The target was a putative DNA-damage-inducible protein from Aliivibrio.

Target sequence: MIYFPYILYKNVLVIYTVNCEVIMRIEMILNSALLPKNGTALIQQEMECRVWQRYPDARIRLRKGTSNHLEIYAPKNDKEAANKLIEEMFNDAEEWLYV

Starting minibinder sequence: MIAELLREAKRLNREIRRRIGGSSAAAQATFGVGLMAVIVRGHARDVRRAARSGNASRRELRRLRRISREIIRQLRELIVFLRRILRDADDADN

Backbone model:
Amino acid sequence: MIYFPYILYKNVLVIYTVNCEVIMRIEMILNSALLPKNGTALIQQEMECRVWQRYPDARIRLRKGTSNHLEIYAPKNDKEAANKLIEEMFNDAEEWLYV
Amino acid sequence: MIAELLREAKRLNREIRRRIGGSSAAAQATFGVGLMAVIVRGHARDVRRAARSGNASRRELRRLRRISREIIRQLRELIVFLRRILRDADDADN
Repeated sequence: MIYFPYILYKNVLVIYTVNCEVIMRIEMILNSALLPKNGTALIQQEMECRVWQRYPDARIRLRKGTSNHLEIYAPKNDKEAANKLIEEMFNDAEEWLYV
Repeated sequence: MIAELLREAKRLNREIRRRIGGSSAAAQATFGVGLMAVIVRGHARDVRRAARSGNASRRELRRLRRISREIIRQLRELIVFLRRILRDADDADN
């Protein structure tokens, strides 16, 4: 639910928004067993670079685990956009994972 | 066998995206398949490098075989997961 708090003052509407800027949270779990050395750090770095260009206030958490899991908490269109950014990141892996 | 498993995972992901694209399940599927594709490409690169050198040690060859077995295991788990997503989508349609 989006809430738009606002103040009406001398016929000027001032809108304080809770959601319009960015309520995006990305949580990723990576099984690092098959990743190259520093692979999780490189994935985190590249994901932050690409996501923050479009969603500068996104909160990104990556941790190691026994499975590979991705959750994106955002409005539907932003969730789809973030998922596409992550897909493109992996498509381009030769550019950043082997540095 | 790795190539066959990855092709099947990609096929299943395409079907998931057609049926329920935009969902959290489709996002998870795309992430899983994308990550495994990256891992397979990196492994293939390592295998080619070892073959070109001609001097890969017995220890290095064992490491590459171990990685291949783990890739196969993770791809099979991924395929089970992808098939479950499609089964759940079929149940929702009915």

All structures and effects on binding described here were predicted computationally, and none was measured.

The first variant, E70R, was computed to be neutral, and the starting design remained the current lead. Glu70, in the binder's third helix, lay against Leu34 of the target, and arginine did the same. A contact with leucine is largely indifferent to charge, which may explain why the reversal mattered so little.

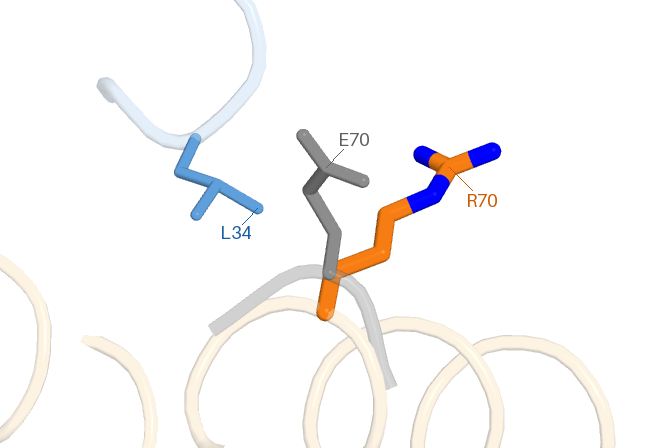
The E70R mutation beside target Leu34, with the old side chain in gray, the new one in orange and the target residue in blue. These views use one predicted model apiece and draw its polar contacts as dashes; the text follows the consensus of the predictions, so the two can differ.

A26S, in the second helix, was computed to be unfavorable and was not kept. Binder Ala26 had no persistent contact with the target, and serine only grazed target Asn83. In this pose the added hydroxyl found no hydrogen-bond partner across the interface, so there was perhaps nothing to repay the loss of a good helix-forming residue.

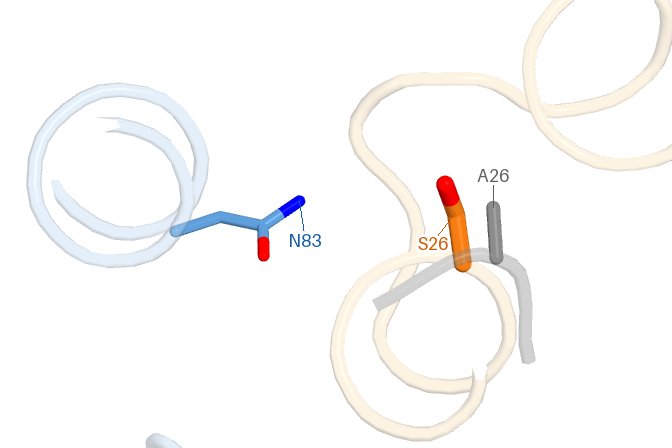
The A26S mutation, shown with Asn83 of the target.

The neighboring mutation A27L was computed to be favorable, and this variant became the current lead. Binder Ala27 had rested against target Asn83 and formed a backbone hydrogen bond with it. Leucine gave up that bond but reached both Asn83 and Lys79 of the target. The gain plausibly came from covering more surface, including the aliphatic part of the lysine.

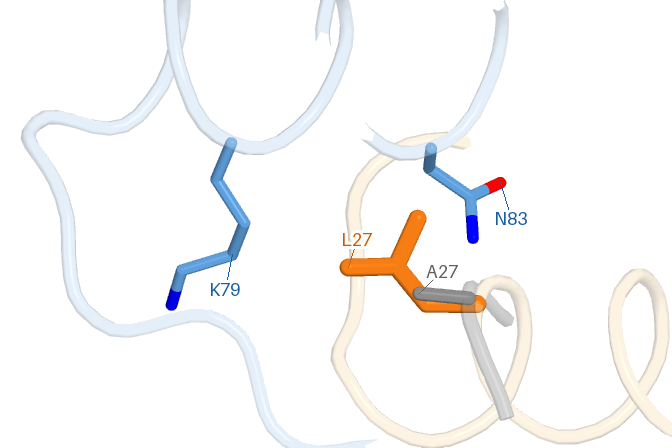
The A27L mutation with target residues Lys79 and Asn83.

The double mutation F31L/G32N, also in the second helix, was computed to be favorable and was carried forward with A27L. Leucine retained the target partners of binder Phe31, namely Met28, Leu30, Asn68, His69, Leu70 and Phe90. Binder Asn32 added a hydrogen bond to target Asn68 where glycine had made no lasting contact, and binder Arg17 settled against target Asn83, Lys84 and Glu87. Because neither mutation was examined alone, the benefit could not be assigned to one of them.

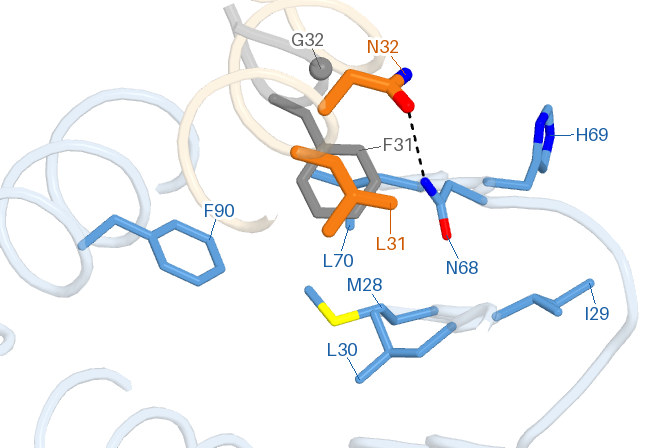
F31L/G32N among target residues Met28, Ile29, Leu30, Asn68, His69, Leu70 and Phe90.

Against this new lead, Q28N/Q74E was computed to be strongly unfavorable. In the binder's second helix, Asn28 preserved the glutamine's hydrogen bond to the backbone of target Leu70, while in the third, Glu74 lost a marginal contact with target Leu34. Binder Leu27 and Leu31 also parted from target Glu71 and Leu30, respectively. These modest changes did not clearly explain so large a penalty.

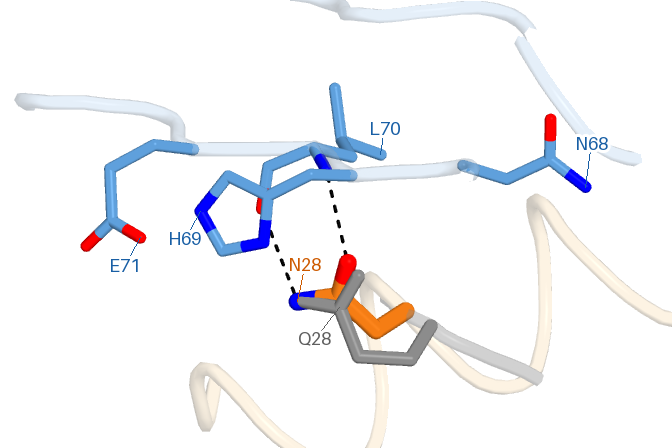
The Q28N mutation alongside target Asn68, His69, Leu70 and Glu71.

The second-helix variant G34L/L35Y was computed to be unfavorable and was set aside. Binder Gly34 had only brushed target Phe90, whereas leucine lay against target Glu87. Tyrosine kept the contacts of binder Leu35 with target Leu30, Leu35, Asn68 and Phe90, and added a hydrogen bond to the backbone of target Asn31. However, binder Arg17 no longer rested on target Asn83, Lys84 and Glu87, a loss that may have outweighed the additions.

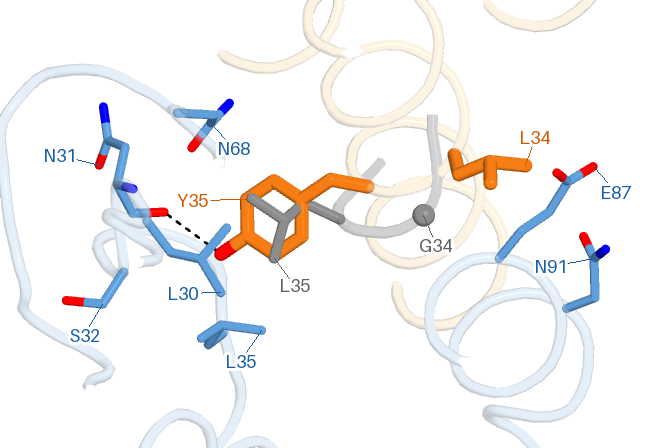
G34L/L35Y with target residues including Leu30, Asn31, Leu35, Asn68 and Glu87.

For G22Q/I39E, the effect was computed to be highly unfavorable. Gly22, in a binder loop, had made a backbone hydrogen bond to target Asn83, and glutamine instead engaged target Lys76 and Lys79. In the second helix, Ile39 had covered target Leu34 and Leu35, while glutamate scarcely reached the first of these. Placing a charge beside two leucines was a likely cost, although the loop mutation could also have contributed.

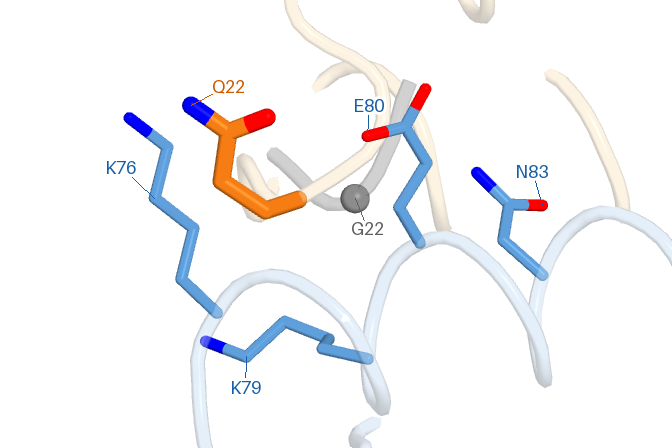
The G22Q mutation near target Lys76, Lys79, Glu80 and Asn83.

G34A added a single methyl group to the current lead and was computed to be strongly unfavorable. Where glycine had skimmed target Phe90, alanine made only glancing contacts with target Glu87 and Phe90. The binder shifted on the target, and its Arg17 came away from target Asn83 and Lys84. This suggested that the helix approached too closely here to accommodate a side chain without rearrangement.

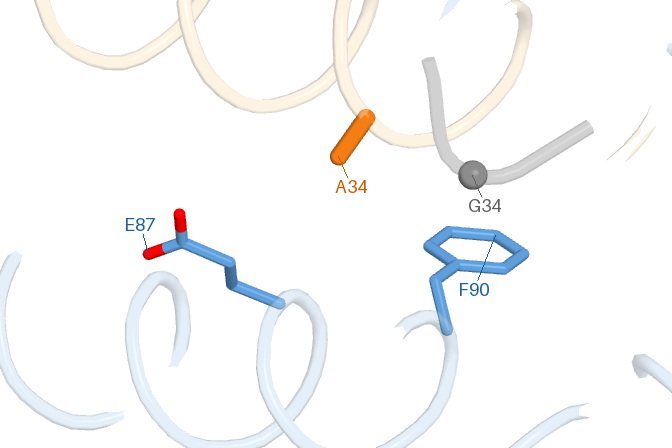
The G34A mutation with Glu87 and Phe90 of the target.

G34L on its own was likewise computed to be highly unfavorable. Leucine pressed against target Glu87 and Phe90, but binder Arg17 again lost its packing against target Asn83, Lys84 and Glu87. Both substitutions thus pointed to a need for glycine at this position. The milder penalty of G34L/L35Y implied that tyrosine had partly compensated in that background, though it did not show that L35Y would help alone.

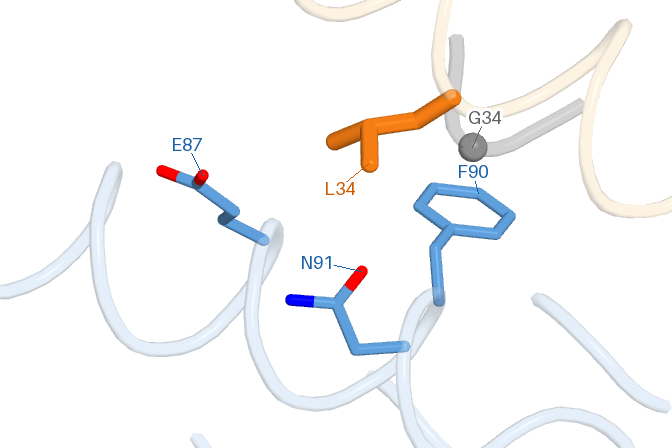
The G34L mutation beside target Glu87, Phe90 and Asn91.

Further along the second helix, V38M was computed to be unfavorable by a wide margin. Binder Val38 had sat among target Leu35, Pro36, Phe90 and Leu97. Methionine left the first two and extended to target Ile43, Ala93 and Trp96, while binder Arg17 lost packing elsewhere. The longer side chain may have reached its new partners at the expense of the overall fit.

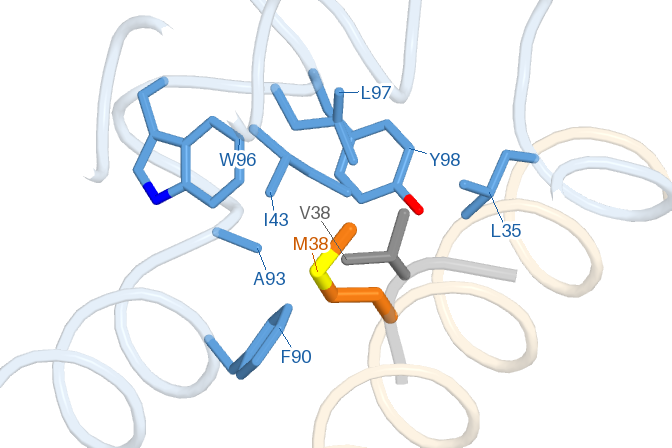
V38M with target residues Leu35, Ile43, Phe90, Ala93, Trp96, Leu97 and Tyr98.

T30E, in the same helix, was computed to be strongly unfavorable. Binder Thr30 had hydrogen-bonded to target Asn83 and lain against target Ile86 and Glu87. Glutamate surrendered these contacts and brought its carboxylate close to that of Glu87, so electrostatic repulsion probably compounded the loss.

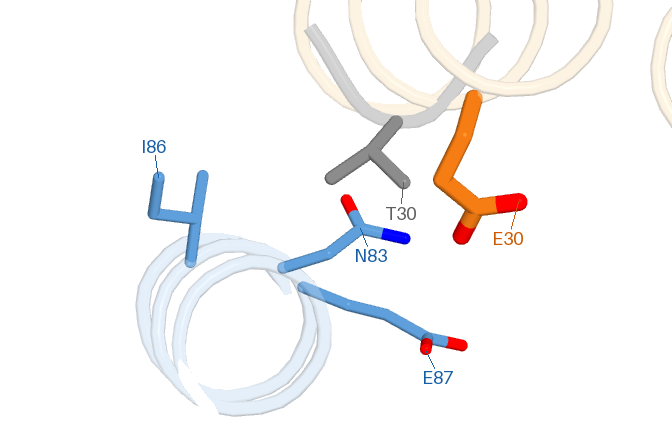
The T30E mutation with target Asn83, Ile86 and Glu87.

The G42V variant was computed to be about equivalent to the current lead, which was retained. Gly42, in the binder's second helix, had formed a backbone hydrogen bond with target Tyr98, and valine exchanged this for a nonpolar contact with target Pro36. The two may have roughly balanced. Binder Arg17 also left target Asn83 and Lys84 here, so that loss alone was unlikely to explain the earlier penalties.

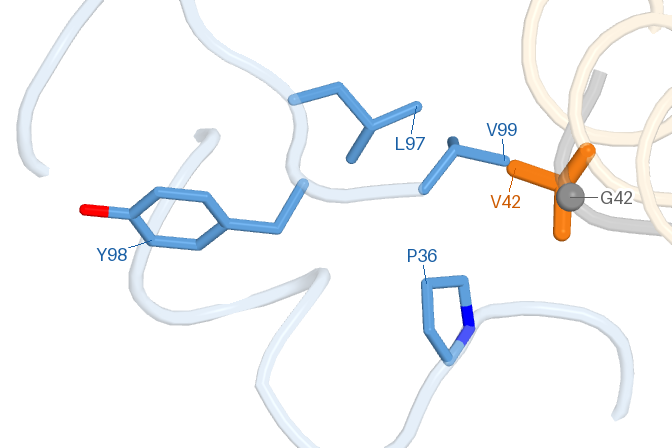
The G42V mutation near target Pro36, Leu97, Tyr98 and Val99.

In the first helix, the charge reversal R17E was computed to be unfavorable. Binder Arg17 had stretched across target Asn83, Lys84 and Glu87 and formed a salt bridge with the last. Glutamate offered only a hydrogen bond to Asn83, which was apparently a poor replacement for a long side chain of complementary charge.

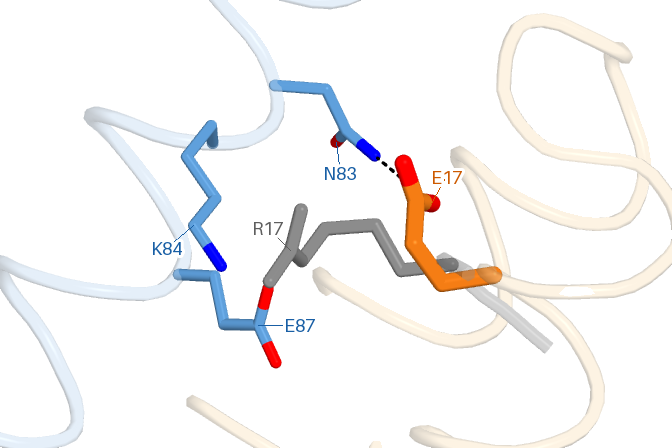
R17E with Asn83, Lys84 and Glu87 of the target.

A26S was then introduced again, now on the A27L/F31L/G32N background, where it was computed to be favorable and gave the new current lead. Alanine had only grazed target Asn83, but serine hydrogen-bonded to target Glu87 as the binder adopted a shifted pose. The backbone of binder Gly22 also bonded to Glu87, binder Lys10 gained a salt bridge with target Glu94, and binder Arg17 moved from target Asn83 and Lys84 to Asn91. The contrast with the earlier A26S variant suggested that the intervening mutations had made accessible a pose in which the hydroxyl had a partner.

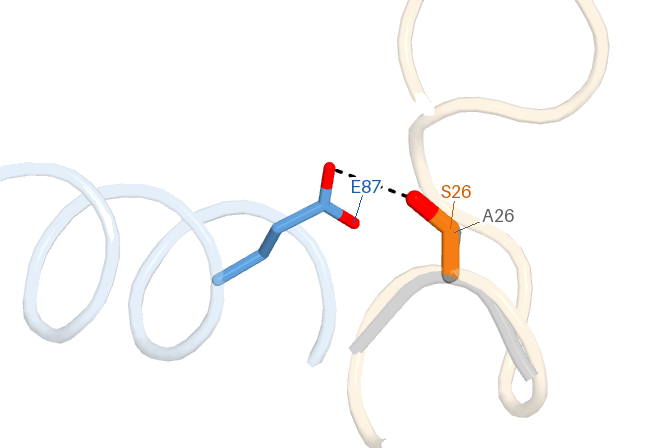
The A26S mutation and target Glu87, with the previous binder superimposed on the new pose.

Relative to that lead, R17K/V38R was computed to be highly unfavorable. Binder Lys17 hydrogen-bonded to target Asn91 but lacked the arginine's salt bridge with target Glu87. Binder Val38 had been surrounded by target Pro36, Ala93, Glu94 and Leu97, of which Arg38 kept only Leu97, adding a bond to its backbone. The salt bridge from binder Lys10 also disappeared. Either the lost charge pairing or the introduction of a charge at a largely nonpolar site could have been responsible.

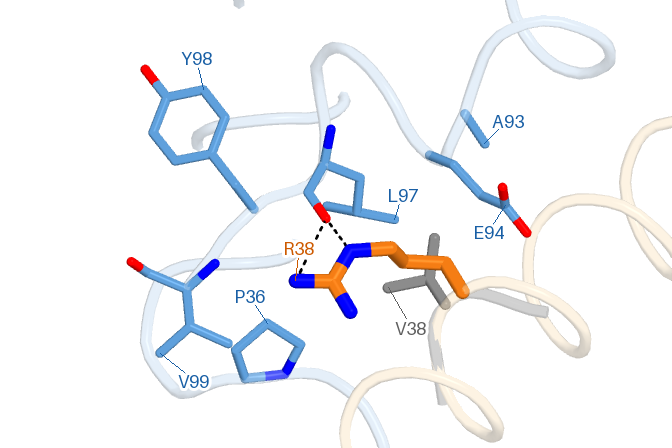
The V38R mutation among target Pro36, Ala93, Glu94, Leu97, Tyr98 and Val99.

The combination L27E/L35F was computed to be strongly unfavorable and was not adopted. Binder Leu27 had covered target Asn83, Ile86 and Glu87, whereas glutamate paired with target Lys79 but also approached the like charge of target Glu71. At binder position 35, phenylalanine kept target Asn68 and exchanged target Phe90 for Leu30 and Leu35. The pose changed, and the polar links from binder Lys10 and Gly22 were lost. The separate contributions of the two mutations remained unresolved.

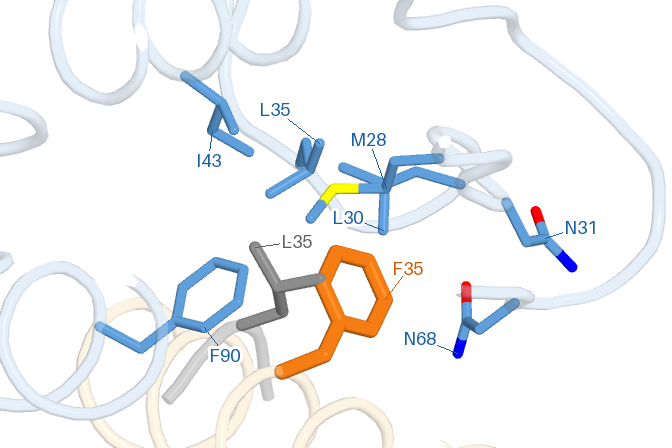
The L35F mutation with target residues including Leu30, Leu35, Asn68 and Phe90.

The best design overall therefore carried A26S/A27L/F31L/G32N. It was computed to be far more favorable than the starting design, and its interface was predicted with confidence.

Final sequence: MIAELLREAKRLNREIRRRIGGSSASLQATLNVGLMAVIVRGHARDVRRAARSGNASRRELRRLRRISREIIRQLRELIVFLRRILRDADDADN

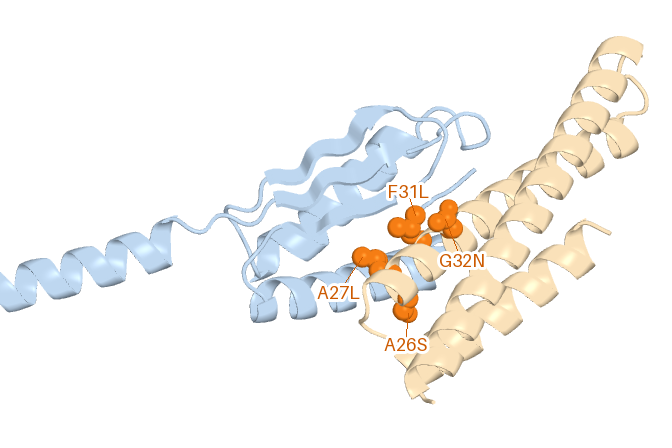
The final complex, with the target in pale blue, the binder in pale orange and the side chains that differ from the start as orange spheres.

Taken together, the predictions favored a binder whose second helix presented moderately sized aliphatic side chains. Binder Leu27 covered target Asn83, Ile86 and Glu87, and binder Leu31 and Leu35 met target Asn68 and Phe90. Binder Val38 fitted among target Pro36, Ala93, Glu94 and Leu97, and binder Ile39 lay on target Leu34 and Leu35. Around this core, the preferred design surrounded target Glu87 with a positive charge from Arg17, hydrogen bonds from Ser26 and the Gly22 backbone, and the small, neutral Thr30. Binder Gln28 and Asn32 supplied amides that bonded to the target segment from Asn68 to Leu70, while binder Lys10 and Arg41 engaged target Glu94.

The predictions disfavored replacing binder Gly34 with alanine or leucine, lengthening Val38, and placing glutamate at binder positions 17 or 30, near target Glu87. Glutamate at binder positions 27 and 39 also appeared only in unfavorable variants, though each time alongside another mutation. Additional local contacts did not reliably improve predicted binding, and the value of serine at binder position 26 depended on the mutations already present.